# Fitting a minibinder to nucleoside diphosphate kinase

The site on nucleoside diphosphate kinase from Candidatus Methanosuratincola poses a mixed chemical problem. Aromatic and aliphatic side chains lie among charged groups, so a binder must cover nonpolar surface while offering partners to the polar atoms it takes out of water. The structures here are modelled, and every effect on binding is a computed prediction rather than a measurement.

Target sequence: MIERTFSMIKPDAVLRGLVGEVISRIEKKGLKIVGMRMIRVSEDQASRLYAVHREKPFYGELVSFIRSAPVVVMAIEGESAVLVMRRLIGSTDAKEASPGTVRGDFSCSKSMNVIHASDSVENAQKELAIFFGEGDLLAYDRLDAKWVA

Starting binder, 66 residues: GHHHEELVAKNALIIERMTDDVFSMYTVIKLKKGEEAAEEFAKKMSKQLEEVKREFAEEEAEAAAQ

Folding the sequences together gives this model.
């Protein structure tokens, strides 16, 4: 099933110069990038992106963070794109510090935790609509589609 | 039942997303202001995470009670 998902290269990755590395890994998985914008996230976009967290004490910090540097927002298309992108960014690494320590709670790492990827098709549609209009997504075929897994 | 299971799954995703973003913030603070500032930030966020987890546990228990 061909589907679309949303992903974002977050401010920390942009500031670390990792944009090219992330894009390369996405394409090597056989996914197709059909929209890509480097932007400064607006206040309205941030509020829509973090709507689920609006009443949480850390909401202000999240909004300030996502607006703190340019980000790269992407529309990505491919078979099971939501699942493939979630697997690409990895899961929390189990090699964390002792349970209950500050480092153990927040220093767990994923392979590419510098990237956000939508957690469901429903959320992908919502997140894509925040950053892309209908004409912003482009149709094309990759010539190596049969060779990438 | 079904409502309880959906709530648990939704809450787990919220926690995961929060954790990812806090780690990204921690990384920026560490690189800009050093280890001590990053650890202070992480301690503050760990307290807030525990409060959210506690709230979710209460919601989940109420849903399980029907």
């Amino acid at each position: 099933m061909i589907e679309r998902t949303f992903s974002m290269i977050k401010p920390d990755a942009v500031l670390r110069g990792l944009v090219g590395e992330v894009i390369s890994r996405i394409e090597k998985k056989g996914l197709k990038i059909v929209g890509m914008r480097m932007i400064r996230v607006s206040e309205d976009q941030a509020s829509r992106l973090y709507a689920v967290h609006r009443e949480k004490p850390f909401y202000g910090e999240l909004v300030s963070f996502i607006r703190s540097a340019p980000v790269v927002v992407m529309a990505i298309e491919g078979e099971s794109a939501v699942l493939v992108m979630r697997r690409l960014i990895g899961s929390t690494d189990a090699k964390e510090a002792s349970p209950g320590t500050v480092r153990g709670d927040f220093s767990c790492s994923k392979s590419m935790n510098v990237i956000h990827a939508s957690d469901s098709v429903e959320n992908a549609q919502k997140e894509l609509a925040i950053f892309f209009g209908e004409g912003d997504l482009l149709a094309y075929d990759r010539l190596d589609a049969k060779w990438v897994a | 039942g079904h409502h309880h299971e959906e709530l648990v799954a939704k809450n787990a995703l919220i926690i995961e997303r929060m954790t990812d973003d806090v780690f990204s913030m921690y990384t920026v603070i560490k690189l800009k202001k050093g280890e001590e500032a990053a650890e202070e930030f992480a301690k503050k966020m760990s307290k807030q995470l525990e409060e959210v987890k506690r709230e979710f546990a209460e919601e989940e228990a109420e849903a399980a009670a029907q």

The binder meets the site with two helices. Each mutant is compared with the parent, meaning the best design so far. Target residues are always labelled as such, and all others belong to the binder.

1. With E16Q and L49P, predicted binding gets far worse. In the parent, E16 on helix 1 forms a salt bridge with target R86, and L49 on helix 2 rests against target F106. The mutant cannot be placed reliably, so its contacts are unknown. Glutamine removes a charge and proline tends to break helices, and either could be responsible. The parent stays.

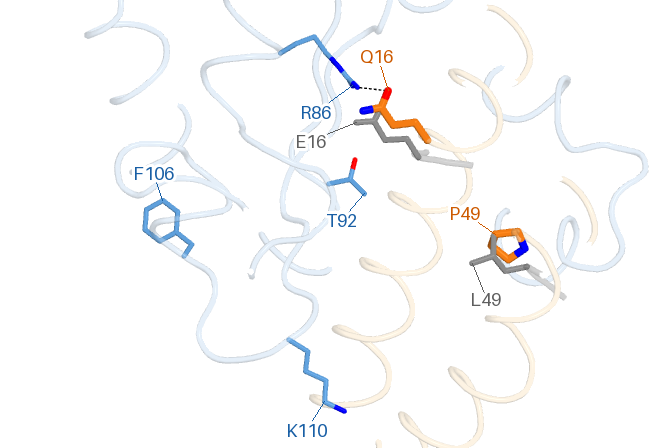
E16Q and L49P near target R86, T92, F106 and K110, with old side chains in gray, new ones in orange and target residues in blue. Dashes in these pictures mark polar contacts in a single prediction; the text goes by what most predictions agree on, which may be fewer bonds.

2. The mutant carrying A42L and F56M is predicted to perform about on par with the parent. On helix 2, position 42 trades glancing contact with target V102 and F106 for an equally light touch on target K110, while position 56 grazes target K56 either way. L49 moves from target F106 to target F58. Such marginal contacts probably leave little to gain or lose, and neither mutation is kept.

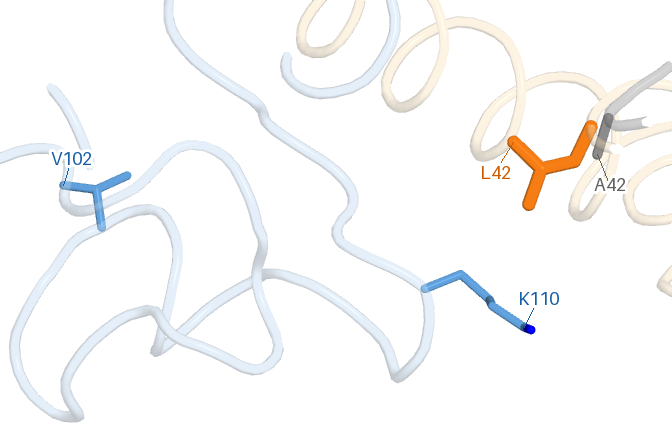
A42L with target V102 and K110.

3. In the model, V22W with L31K appears to leave the binder much worse at binding. On helix 1, V22 lies against target F106 and L31 against target R16, but the mutant finds no dependable placement. Tryptophan may be too bulky for the space, and lysine may be repelled by the arginine. Both are discarded.

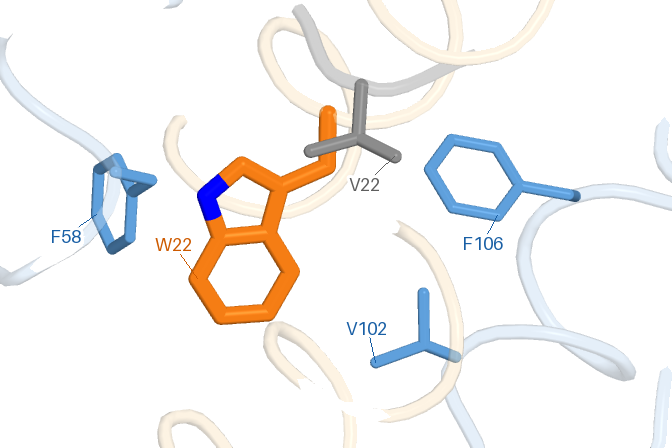
V22W with target F58, V102 and F106.

4. With the parent as the baseline, F23Y plus M25F lowers predicted affinity. On helix 1, F23 contacts target S107 and N113, and M25 contacts target E61 and F65. The mutations add a hydroxyl to one side chain and replace the other, a flexible one, with a rigid ring. The resulting complex is too uncertain to show which matters, and the parent stays.

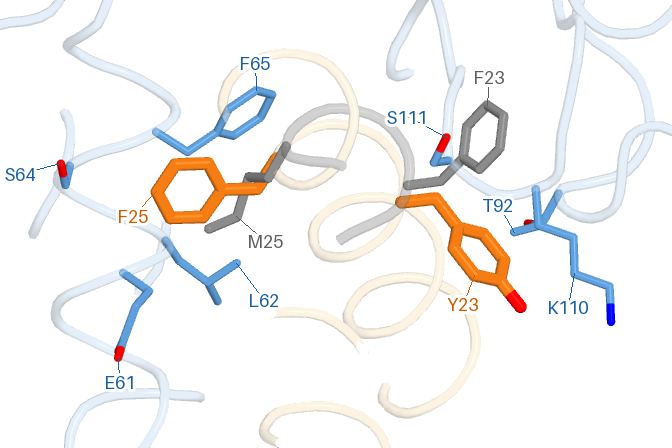
F23Y and M25F amid target E61, L62, S64, F65, T92, K110 and S111.

5. Next come I14V and E16N, and the prediction is reduced binding. On helix 1, I14 sits against target V52 and H53, while E16 pairs with target R86. Both replacements are shorter, and asparagine is neutral, so lost reach or lost charge is a plausible cause. No reliable arrangement emerges to confirm this, and neither mutation is kept.

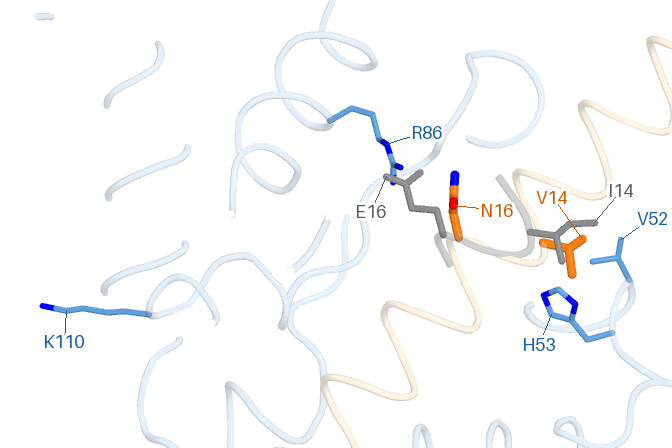
I14V and E16N with target V52, H53, R86 and K110.

6. According to the model, V22L with F23A probably boosts affinity. Valine at 22 meets only target F106, whereas leucine also reaches target F58. Next door on helix 1, alanine gives up the ring's contacts with target S107 and N113 and lies against target F106. A42 also settles against that residue, although K44 loses its salt bridge to target E61. Better coverage of the target's aromatic rings may outweigh the losses. Both mutations enter the parent.

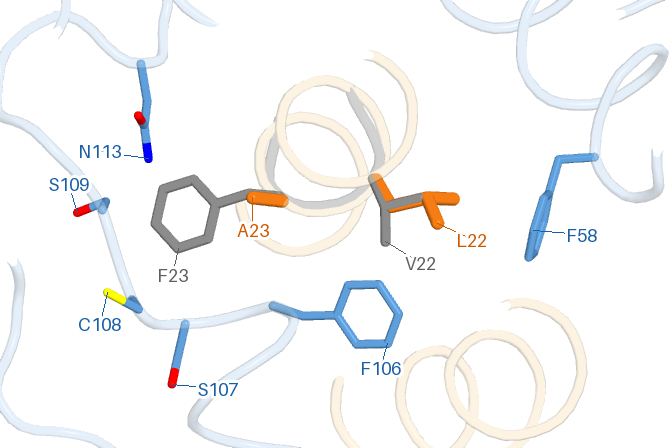
V22L and F23A with target F58, F106, S107 and N113.

7. When M25A is paired with Q48E, predicted binding gets worse. Alanine on helix 1 keeps contact with target F65 but not E61, and glutamate on helix 2 keeps target P57 but not F58. The binder shifts, and S24 loses its hydrogen bond to target D12 while gaining one to target N113. Thinner packing may be the cost, and the parent is retained.

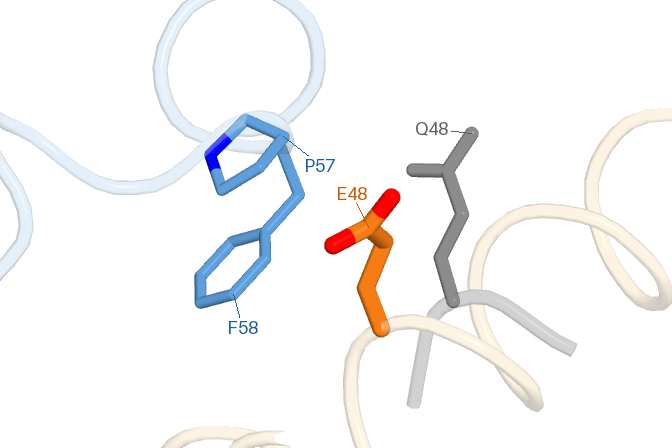
Q48E with target P57 and F58.

8. The mutant with R17D and D21E is predicted to perform worse than the parent. R17 on helix 1 lies along target H53 and H116, hydrogen-bonds to the latter and forms a salt bridge with target E127. Aspartate instead pairs with target R86, but sits near the like charge of target D119. E21 preserves the contacts of D21 with target K10, Y50 and L62, which makes the charge reversal at 17 the likelier cause. Neither is kept.

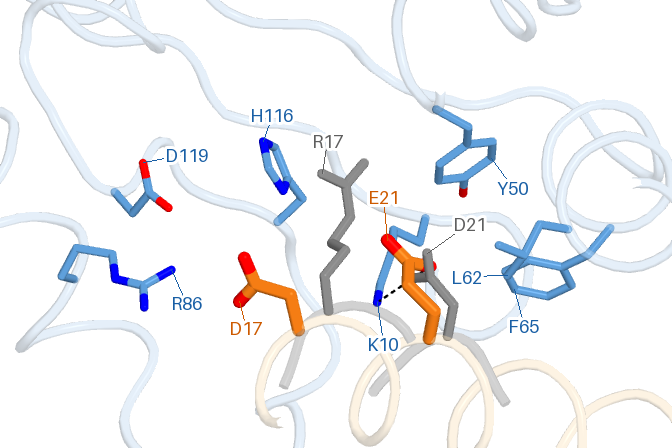
R17D and D21E with target K10, Y50, L62, R86, H116 and D119.

9. In the model, D21H with F56Q appears to leave the binder far worse at binding. Histidine at 21 still hydrogen-bonds to target Y50, but forfeits the salt bridge to target K10. On helix 2, glutamine loses the contact F56 makes with target K56. The binder shifts, separating R17 from target H116 and L22 from target F106. A new salt bridge from D20 to target R103 apparently cannot compensate, and the parent stays.

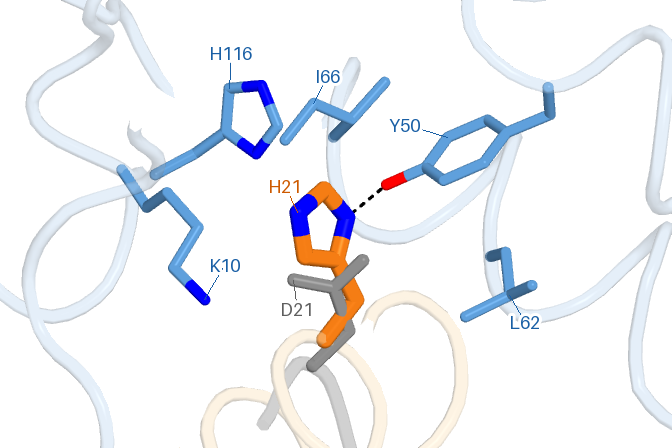
D21H with target K10, Y50, L62, I66 and H116.

10. Relative to the parent, Y26L plus S46T keeps predicted affinity near baseline. Y26 on helix 1 and S46 on helix 2 both touch target F106, and S46 hydrogen-bonds to target D105. Neither replacement holds a lasting contact. As the binder shifts, however, L22 trades target F106 for target L62, and F41 meets target F58. The lost contacts may be dispensable or offset by the new ones. The mutations are not carried forward.

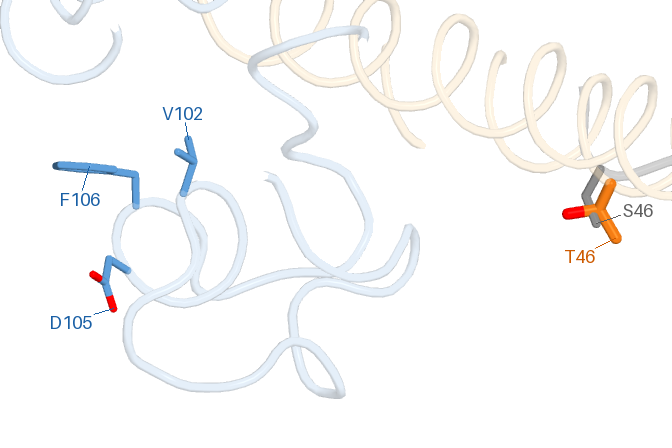
S46T with target V102, D105 and F106.

11. For Q48K and K53V, both on helix 2, the prediction is enhanced binding. Q48 touches target P57 and F58, while lysine retains only the latter, and position 53 has no stable target contact before or after. Elsewhere, R17 gains contact with target Y50 but loses its hydrogen bond to target H116, and M25 reaches target L62. These contacts do not clearly explain the gain. The pair joins the parent.

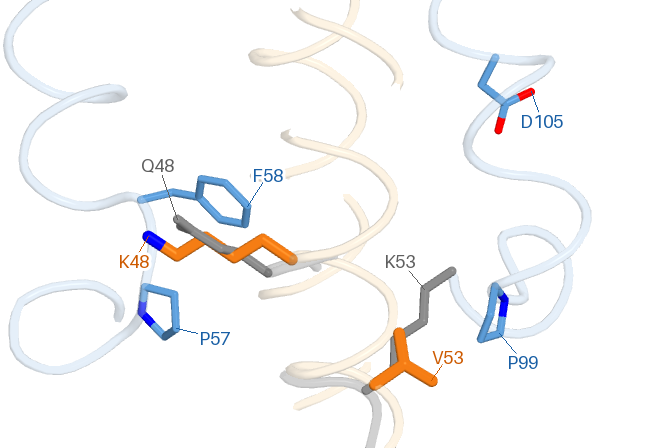
Q48K and K53V with target P57, F58, P99 and D105.

12. According to the model, L22F with A23L probably lowers affinity sharply. L22 spans target F58 and F106, whereas phenylalanine meets target F58 and L62. Leucine at 23 loses alanine's faint touch on target F106, and M45 loses contact with target F58. The larger side chains may disturb how the helices share this nonpolar patch. Both are dropped.

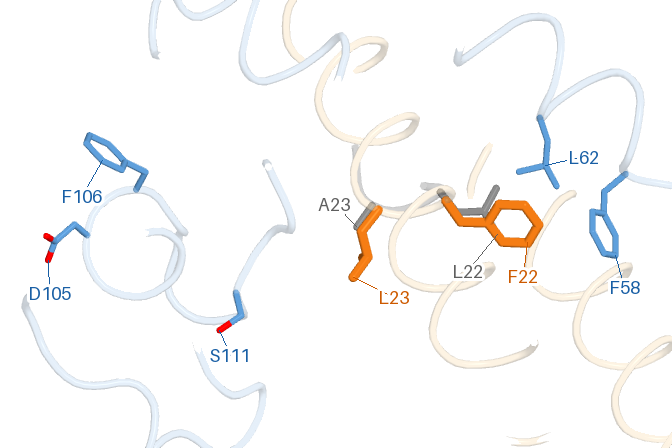
L22F and A23L with target F58, L62, D105, F106 and S111.

13. With M25W and K48F, predicted binding gets far worse. In the parent, M25 fits among target E61, L62 and F65, and K48 leans on target F58. The mutant has no trustworthy bound structure. Tryptophan's fused rings may not fit, or the loss of lysine's charge and flexibility may hurt. The parent is unchanged.

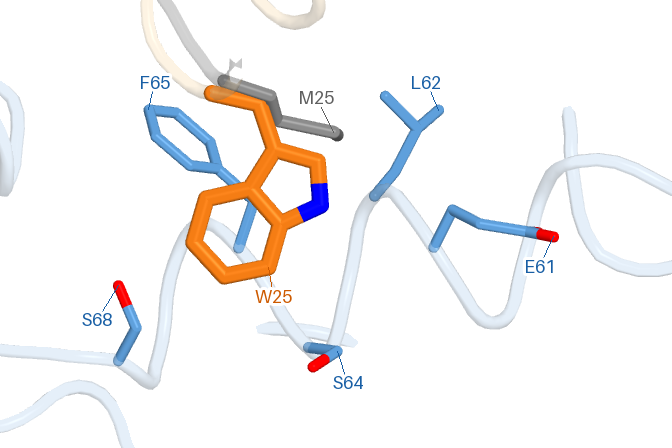
M25W with target E61, L62, S64, F65 and S68.

14. The mutant combining R17L and L22F is predicted to perform far worse than the parent. R17 lies against target Y50, H53 and H116 and pairs with target E127, a combination of reach and charge that leucine cannot supply. Phenylalanine also adds bulk where L22 meets target F58 and F106. The mutant's placement is unresolved, so either change could be at fault, and neither is kept.

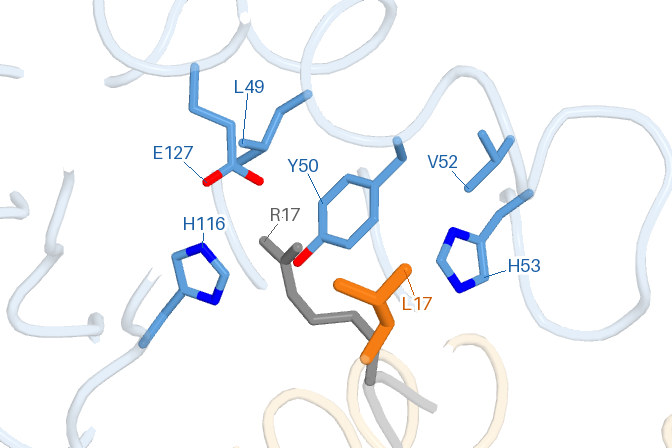
R17L, with the mutant laid onto the parent's pose, among target L49, Y50, V52, H53, H116 and E127.

15. In the model, S24R with M45H appears to leave the binder much worse at binding. S24 on helix 1 hydrogen-bonds to target K10 and D12 beside target F65, and M45 on helix 2 covers target F58 and F106. No convincing complex emerges for the mutant. Arginine plausibly crowds a small polar site next to a lysine, while histidine brings polarity to an oily patch. The parent stays.

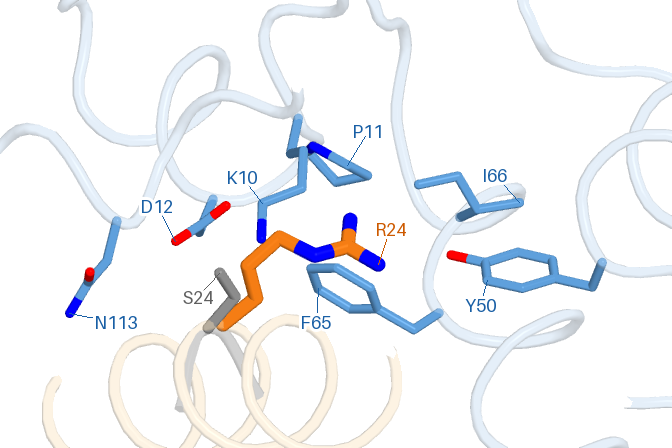
S24R, overlaid on the parent's pose, with target K10, P11, D12, Y50, F65 and N113.

16. Compared with the parent, L22F plus A23D greatly lowers predicted affinity. Phenylalanine keeps leucine's contacts with target F58 and F106 and adds target L62. Aspartate replaces a slight touch on target F106 with a hydrogen bond to target N113. These local gains do not explain the result, although R17 loses target Y50 and L49 loses target F58. Crowding, or the cost of partly burying a charge, may contribute. Neither mutation is kept.

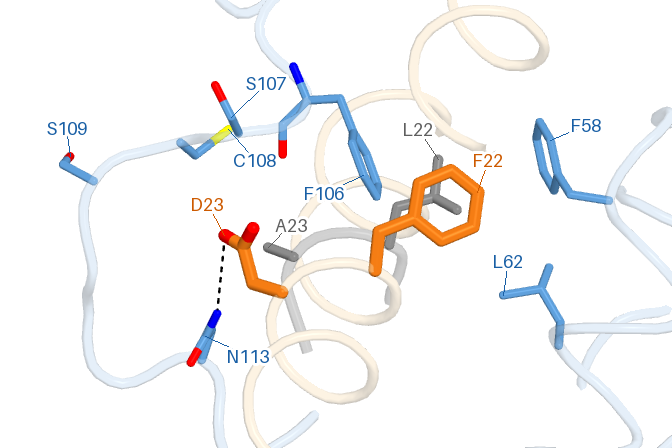
L22F and A23D with target F58, L62, F106, S107 and N113.

17. Next are T19I and M25Y on helix 1, and the prediction is enhanced binding. T19 only brushes target F106, and isoleucine lightly touches target V102 as well. Tyrosine keeps methionine's contacts with target E61 and F65 and exchanges target L62 for S64. L22 now reaches target L62, T27 meets target D12 and V28 meets target P11, while L31 leaves target R16. A closer fit along the helix may explain the gain, and both mutations enter the parent.

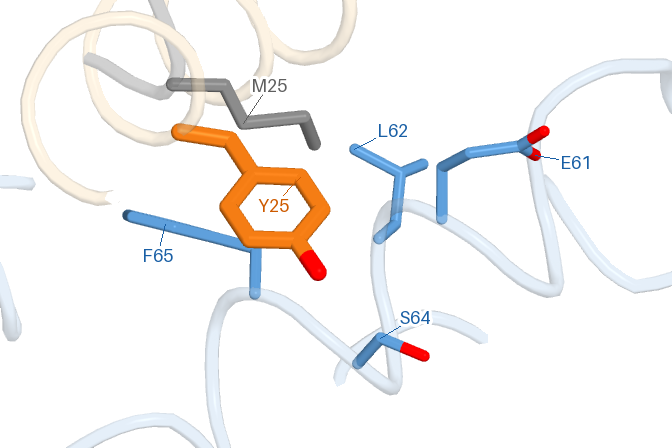
M25Y with target E61, L62, S64 and F65.

18. According to the model, V28Y with E59K probably lowers affinity by a wide margin. V28 on helix 1 nestles among target P11, D12, L15 and F65, whereas tyrosine meets only target L15 and S68. Hydrogen bonds from S24 to target D12 and from K32 to the backbone of target S68 disappear. On helix 2, E59K loses only a faint contact with target K56, so an oversized ring at 28 seems the likelier cause. The parent stays.

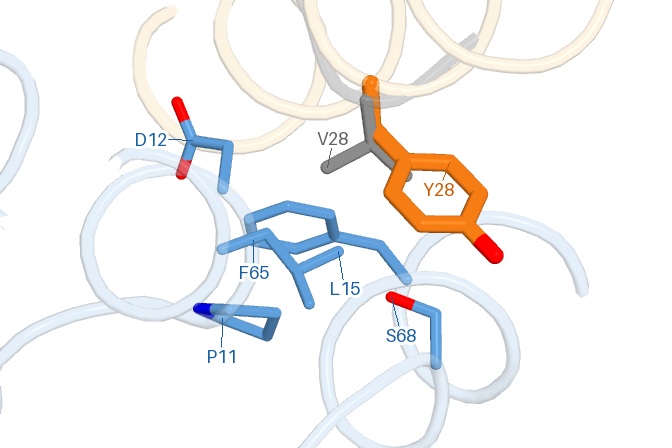
V28Y with target P11, D12, L15, F65 and S68.

The best design overall is mutant 17, which carries T19I, V22L, F23A, M25Y, Q48K and K53V. Its interface is modelled with confidence, and it is predicted to bind far better than the starting design.

Final sequence: GHHHEELVAKNALIIERMIDDLASYYTVIKLKKGEEAAEEFAKKMSKKLEEVVREFAEEEAEAAAQ

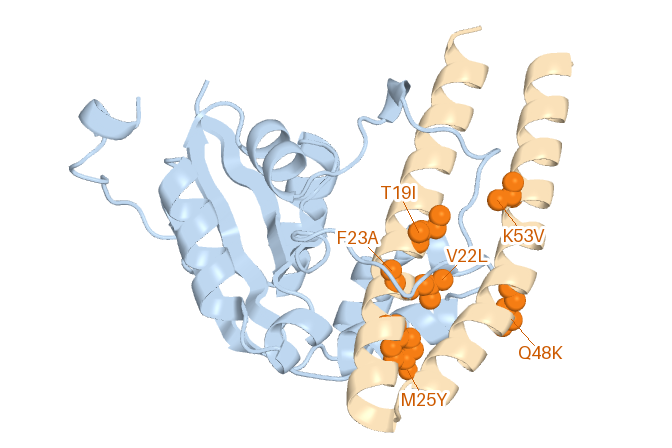
The final complex, with the target in pale blue, the binder in pale orange and side chains that differ from the start as orange spheres.

The predictions favor a binder whose first helix answers the target's charges: E16 with target R86, R17 with target E127, and D21 with target K10 and the hydroxyl of target Y50. A small polar S24 hydrogen-bonds to target K10, D12 and N113.

Around these, the predictions favor medium-sized nonpolar side chains, with L22 and M45 over target F58 and F106, I14 against target V52 and H53, and a compact V28 beside target P11 and F65. The favored combination also has alanine at 23, tyrosine at 25 and lysine at 48, which pairs with target E61 in the final model. An aromatic ring at 25 is no guarantee, since phenylalanine and tryptophan there both appear in poorer mutants.

The changes to avoid, by these predictions, are aromatic bulk at 22 or 28, a large residue at 24, loss of the matching charge at 16, 17 or 21, and proline within helix 2. Because the mutations all come in pairs, each single-position preference remains an inference.